Nanobody variants against a Micrococcaceae DUF5655 domain-containing protein

A helical glutamate, ringed by hydrogen bonds from the nanobody's CDR2, is the most distinctive residue of this site on the DUF5655 domain-containing protein from Micrococcaceae. The surface around it is mostly helical too, mixing acidic side chains with small ones such as alanine and serine. All structures and effects described here are computed predictions, not measurements, and real binding may differ.

Target sequence: MVSVDAQQLFPGALMEIYDVLSARMSGLGSDIVEEFSRTQVSYGAARKFTWLTPISKSKALLTMDMWEEHHGSFVRDIIRFRHDKYTHQVEVRTAADIESVAALGWFEDSAAWGRKQR

Starting nanobody (VHH): EVQLVESGGGVVQPGGSLRLSCAASGFTFSIYLMYWYRQAAGIERELIATISNTGHIFYVDSVKGRFTISRDNSENTMYLQMNSLRAEDTGLYYCTALGVRRLGGGKTFENYWGQGTLVTVSS

Structure prediction before any mutation:
């Protein structure tokens, strides 16, 4: 398994996006585990539920599994897996984009899915 | 010693304006994300606006178009210009700061809060 760190995966402008997401995830509870892979960071409880994946020097993809479909014009894609998993993909370019998702309560919703709590 | 000191609160009529300030000391202001929260009586604190260390801004819908957040890194001060004030804007307004410190591969969040400045909008 290849080990990377935040500075390698989220250089420059991406670091601020990662830092704010990481702070929001840490605030969801002590059961939240952060893991880095070669291409992304993931957050999990009983299972992984939210990811951040760099797509360019200034843009990242935020991916969140949730129990229900949530709509917004900023949502790039939603992938439905039967009736128990809706994968939401949002392109993010700034810390403010992370904060807008947080204000909707979506990180809590994603964590509830990750904890298997409907 | 880290300090965030809010000022500029007061009593104003509906439709009026106030400008809040948050003076910061004891940390490197220019690398922290800055937030305004407010708390009405009997209600949990709510985020109302944020400005990142690189200048990216977010407002919640209830204040968008009426409030303007800004920061002056040379003066270690954040501002909130509040226009077209409504009774529901009444509350205690908090300045907050978020930073991330990395030590030897570890990561620590530093989250500071001020004591608040009271805004009362009454007819």
């Amino acid at each position: 398994m290849v080990s990377v760190d935040a500075q390698q995966l989220f250089p420059g402008a991406l670091m601020e996006i990662y830092d704010v997401l990481s702070a929001r995830m840490s605030g969801l509870g002590s059961d939240i585990v952060e893991e880095f892979s070669r291409t992304q960071v993931s957050y999990g409880a009983a299972r992984k539920f939210t990811w951040l994946t760099p797509i360019s020097k200034s843009k990242a993809l935020l991916t969140m599994d949730m129990w229900e479909e949530h709509h917004g014009s900023f949502v790039r894609d939603i992938i439905r897996f039967r009736h128990d998993k809706y994968t939401h993909q949002v392109e993010v370019r700034t810390a403010a984009d992370i904060e807008s998702v947080a204000a909707l309560g979506w990180f809590e919703d994603s964590a509830a899915w990750g904890r298997k709590q409907r | 010693e880290v300090q965030l000191v809010e000022s500029g609160g007061g009593v104003v009529q509906p439709g009026g304006s106030l400008r809040l300030s948050c003076a910061a000391s004891g940390f490197t202001f220019s690398i922290y994300l800055m937030y305004w929260y407010r708390q009405a009586a009997g209600i949990e604190r709510e985020l109302i606006a944020t400005i990142s260390n690189t200048g990216h801004i977010f407002y919640v819908d209830s204040v968008k178009g009426r409030f303007t957040i800004s920061r002056d890194n040379s003066e270690n001060t954040m501002y909130l210009q509040m226009n077209s004030l409504r009774a529901e804007d009444t509350g205690l307004y908090y300045c907050t700061a978020l930073g991330v410190r990395r030590l030897g591969g570890g990561k620590t969040f530093e989250n500071y809060w001020g004591q608040g400045t009271l805004v009362t909008v009454s007819s």

Residues are numbered sequentially along each chain, not by an antibody scheme. Every swap is in the binder, and each variant is compared with the reference, meaning the best design so far, which at first is the starting nanobody.

1. According to the structural model, Ser52Arg greatly decreases binding to the target. In the reference, this CDR2 serine hydrogen bonds to target Glu16. Arginine could in principle pair with a glutamate, but the variant cannot be placed reliably on the target. The likely problem is length, as a long side chain may not fit where a small hydroxyl already reaches its partner.

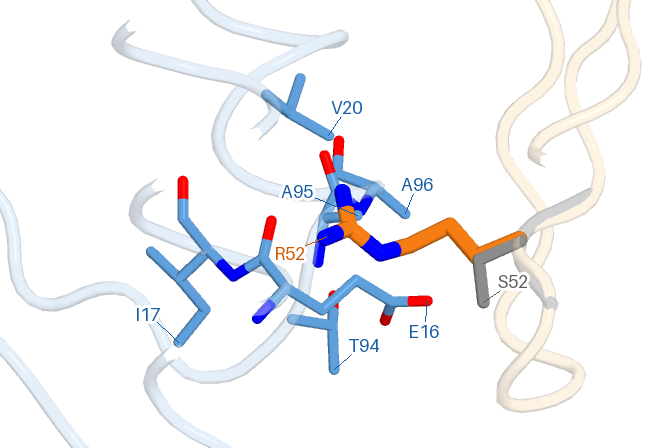
Ser52Arg overlaid on the reference pose near target Glu16, Val20 and Ala95, with the old side chain in gray, the new one in orange and target residues in blue. The close-ups each come from a single predicted structure, whose polar contacts are dashed; some don't hold up in repeat predictions, and the text doesn't count them.

2. The Phe109Arg variant looks like a far worse binder than the reference in the prediction. Phe109, in CDR3, lies against target Ser22, Ala23 and Ser26, whose small side chains leave room for a flat ring along the helix. No dependable binding mode emerges with arginine, which is flexible and charged and probably covers this patch poorly.

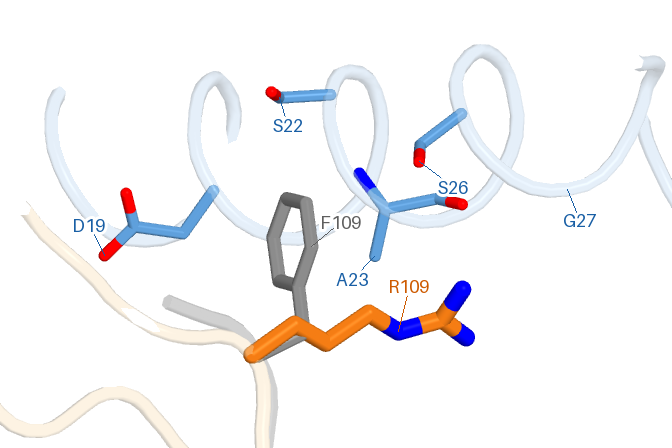
Phe109Arg overlaid on the reference pose, beside target Ser22, Ala23 and Ser26.

3. The Thr54Lys variant is predicted to bind much less strongly than the reference. Thr54 of CDR2 both touches target Glu16 and hydrogen bonds to it. The lysine variant's position on the target is uncertain, but the result suggests that an opposite charge is no substitute for a short, well-placed hydroxyl.

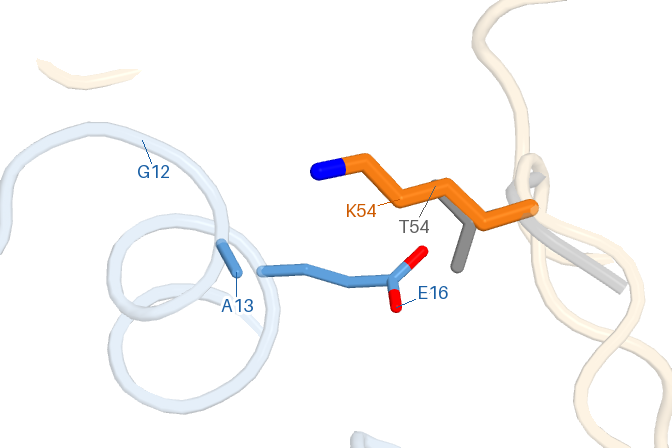
Thr54Lys superimposed on the reference pose, with target Gly12, Ala13 and Glu16.

4. With Leu33Lys, the nanobody is expected to be a far looser binder than the reference. Leu33 in CDR1 makes a hydrophobic contact with target Val20, and the model finds no convincing complex once it is lysine. Although the site is acidic, a charge placed against this valine is presumably costly to strip of water.

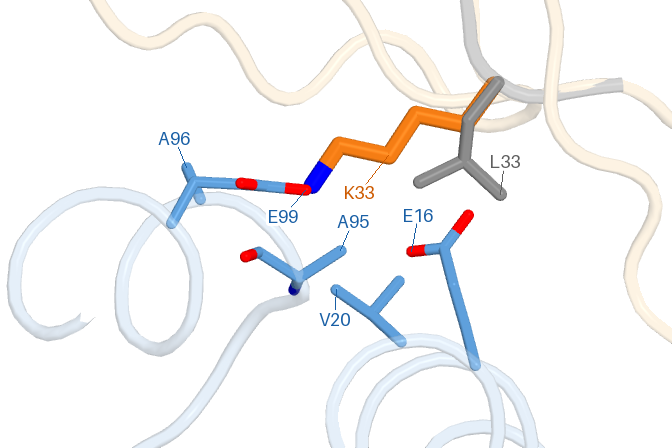
Leu33Lys set on the reference pose, near target Glu16, Val20 and Glu99.

5. According to the model, Leu33Gly sharply decreases binding. Glycine leaves no side chain to meet target Val20, and the variant has no well-defined placement. Together with the lysine result, this points to a need for nonpolar bulk at position 33, though added flexibility in CDR1 may also contribute.

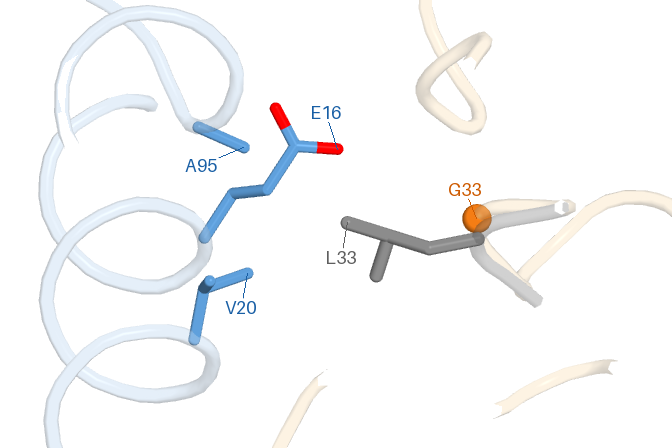
Leu33Gly overlaid on the reference pose, with target Glu16, Val20 and Ala95.

6. The Thr50His variant looks like a worse binder than the reference when modelled. Thr50 of CDR2 rests against target Glu99, which binder Tyr35 and Phe58 also contact. The larger imidazole ring may crowd this cluster, but the predicted arrangement is too uncertain to show it.

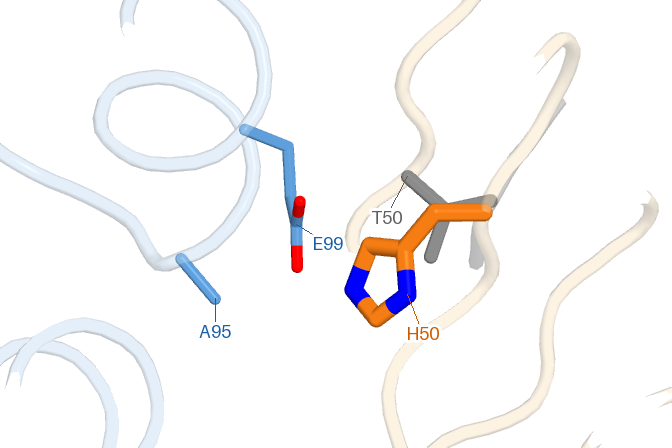
Thr50His beside target Ala95 and Glu99.

7. For Lys107Tyr, computed binding is much weaker than for the reference. Lys107 in CDR3 forms a salt bridge with Glu34, on a target strand, and hydrogen bonds to target Tyr18 and Ser22. The variant yields no trustworthy complex. A neutral, rigid tyrosine cannot make the salt bridge and seems unlikely to reproduce the network around the lysine's amino group.

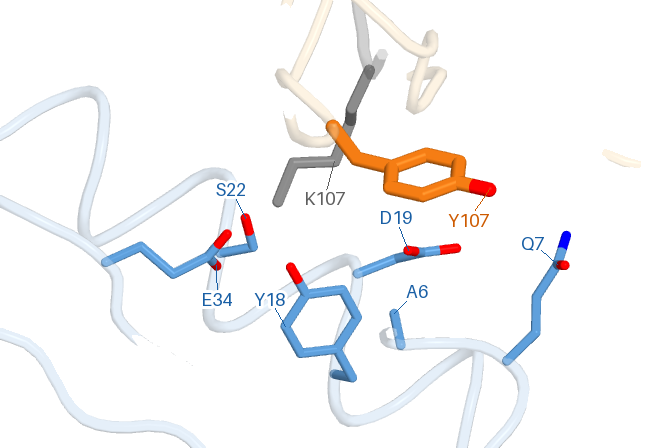
Lys107Tyr superimposed on the reference pose, among target Tyr18, Ser22 and Glu34.

8. Phe109Tyr gives a nanobody predicted to bind far more loosely than the reference. The swap keeps the ring that covers target Ser22, Ala23 and Ser26 and adds only a hydroxyl, yet the model no longer settles on a binding mode. There may be no room or hydrogen-bond partner for that group. Like the arginine result, this suggests that the position needs a wholly nonpolar side chain.

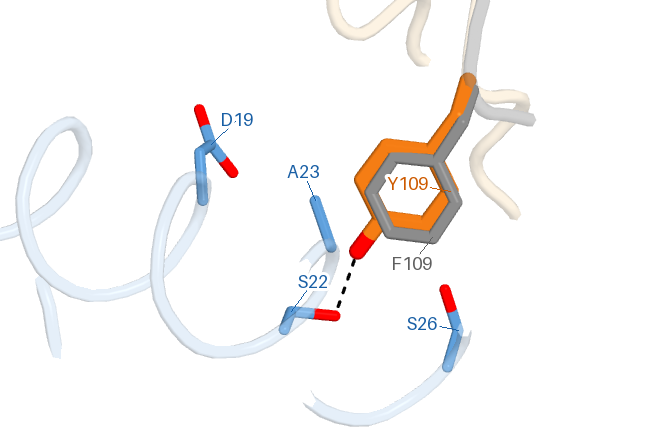
Phe109Tyr with target Asp19, Ser22, Ala23 and Ser26.

9. According to the structural model, Val100Ile leaves binding essentially unaffected. Either side chain at this CDR3 position leans on target Asp19, so the extra carbon finds no new partner. Elsewhere, the backbone hydrogen bond between binder Asn53 and target Glu16 disappears, with no evident net cost. The reference keeps valine.

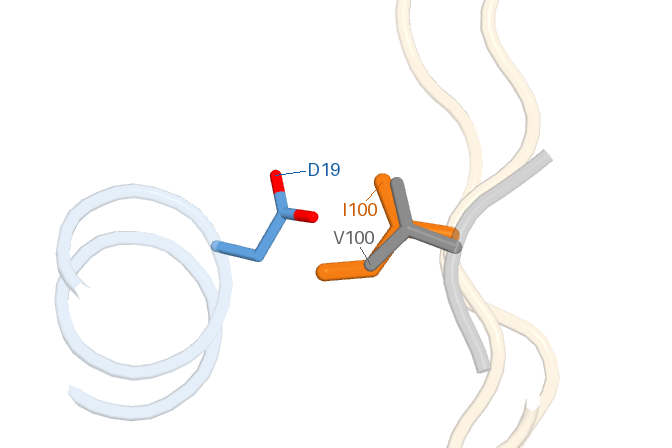
Val100Ile next to target Asp19.

10. In the prediction, the Phe58Lys variant looks like a much poorer binder than the reference. Phe58 of CDR2 spreads across target Ala96, Glu99, Ser100 and Ala103 on a helical face. The lysine's own contacts cannot be assigned with confidence, but any attraction to Glu99 apparently fails to replace the broad packing of the ring.

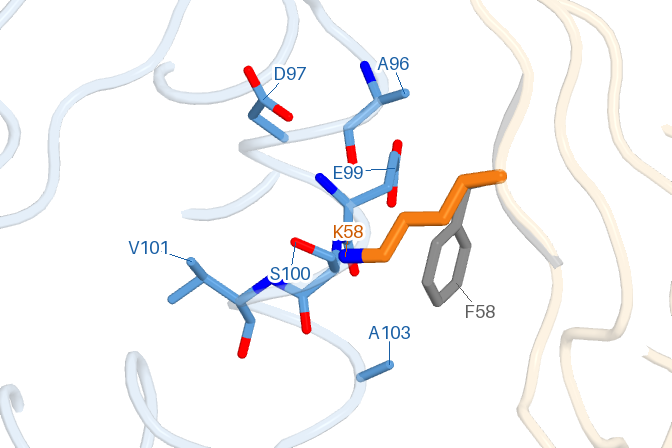
Phe58Lys set on the reference pose, with target Ala96, Glu99, Ser100 and Ala103.

11. The Val100Asp variant is expected to bind far less strongly than the reference. Valine sits against target Asp19, so the swap would bring carboxylates side by side, and no reliable complex is obtained. Charge repulsion is a plausible cause and fits the tolerance for uncharged isoleucine here.

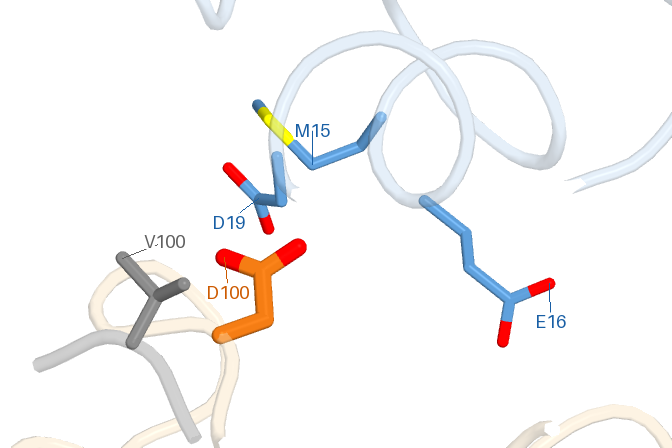
Val100Asp overlaid on the reference pose, near target Met15, Glu16 and Asp19.

12. With Asn53Pro, the modelled nanobody is a tighter binder than the reference. Asn53 in CDR2 makes a backbone hydrogen bond with target Glu16, whereas proline packs against that residue instead. Proline restricts the backbone and may hold the loop in a shape that presents the neighboring hydroxyls to the glutamate. This variant becomes the reference.

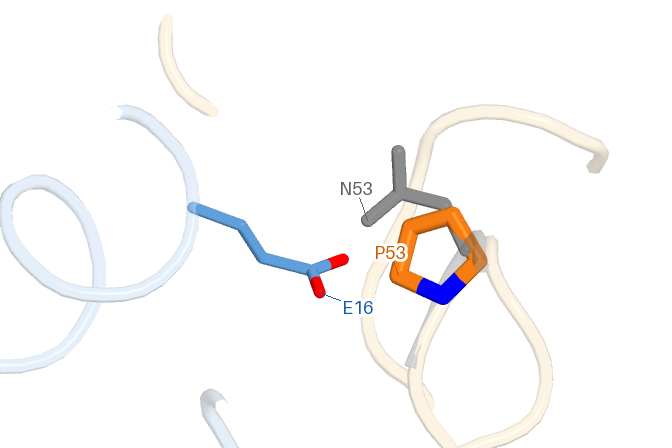
Asn53Pro beside target Glu16.

13. According to the model, Thr54Ser, made on top of Asn53Pro, increases binding. Serine keeps threonine's side-chain hydrogen bond to target Glu16 and adds a backbone hydrogen bond to it. Losing the methyl group may let the loop settle closer while retaining the hydroxyl that lysine lacks. The swap is carried forward into the reference.

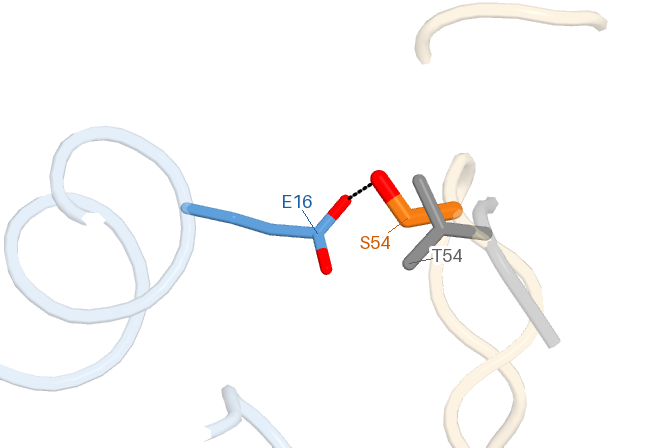
Thr54Ser with target Glu16.

14. The Leu33Phe variant looks like a far better binder than the reference in the model. Leucine contacts only target Val20, while phenylalanine reaches Glu16 and Asp19 as well. Elsewhere, binder Tyr35 gains a hydrogen bond to target Arg24, and binder Lys107 regains the one to target Ser22 seen in the starting complex. The larger nonpolar side chain probably fills the space along the helix more completely, consistent with the losses for glycine and lysine. The reference now includes Phe33.

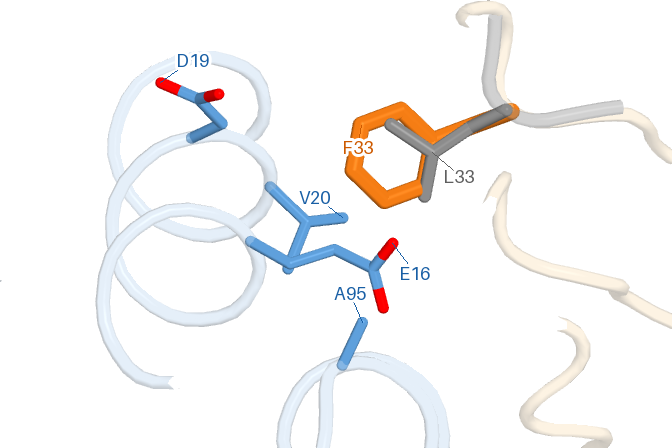
Leu33Phe among target Glu16, Asp19, Val20 and Ala95.

15. For Arg102Glu, predicted binding is much weaker than for the reference. Arg102 of CDR3 lies against target Met15 and forms a salt bridge with Asp19. With glutamate the nanobody cannot be positioned with any certainty, most likely because reversing the charge turns that attraction into repulsion. Arginine stays.

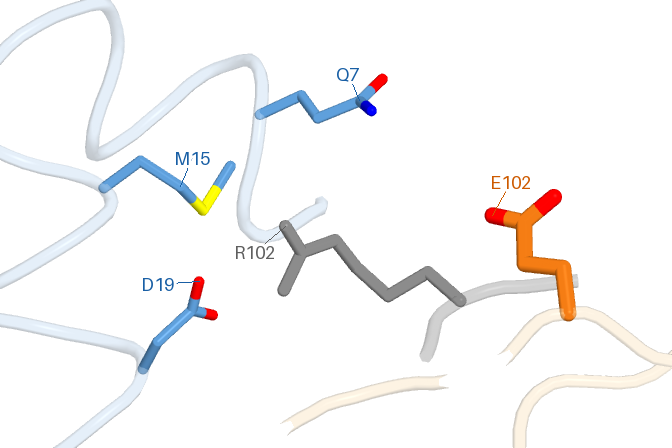
Arg102Glu superimposed on the reference pose, with target Gln7, Met15 and Asp19.

The best design overall is variant 14, Leu33Phe/Asn53Pro/Thr54Ser. It is predicted to bind far better than the starting nanobody, and its interface is modelled with confidence.

Final sequence: EVQLVESGGGVVQPGGSLRLSCAASGFTFSIYFMYWYRQAAGIERELIATISPSGHIFYVDSVKGRFTISRDNSENTMYLQMNSLRAEDTGLYYCTALGVRRLGGGKTFENYWGQGTLVTVSS

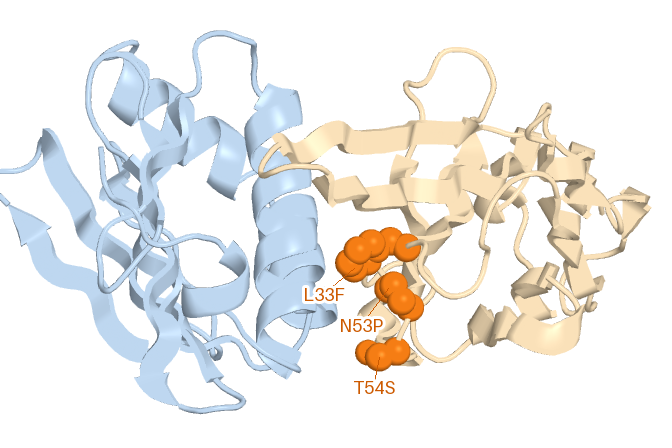
The whole final complex, with the target in pale blue, the binder in pale orange and the side chains changed by Leu33Phe/Asn53Pro/Thr54Ser as orange spheres.

The predictions favor a binder that lays nonpolar rings on the target's helices: Phe33 over Glu16, Asp19 and Val20, Phe58 over the face running from Ala96 to Ala103, and Phe109 over Ser22, Ala23 and Ser26. Around target Glu16, they favor a compact CDR2, with small hydroxyl side chains at 52 and 54 and proline between them. Binder position 50 does better with threonine than histidine against target Glu99, and position 100 accepts valine or isoleucine. Binder Tyr35, His56 and Leu98 also contact the target, but no variant tests them.

Positive charge is favored where it makes a specific pair, binder Arg102 with target Asp19 and binder Lys107 with target Glu34. Despite the acidic surface, the predictions argue against lysine at 33, 54 or 58 and arginine at 52 or 109. They also disfavor acidic residues at 100 and 102, removal of the side chain at 33, and tyrosine at 107 or 109.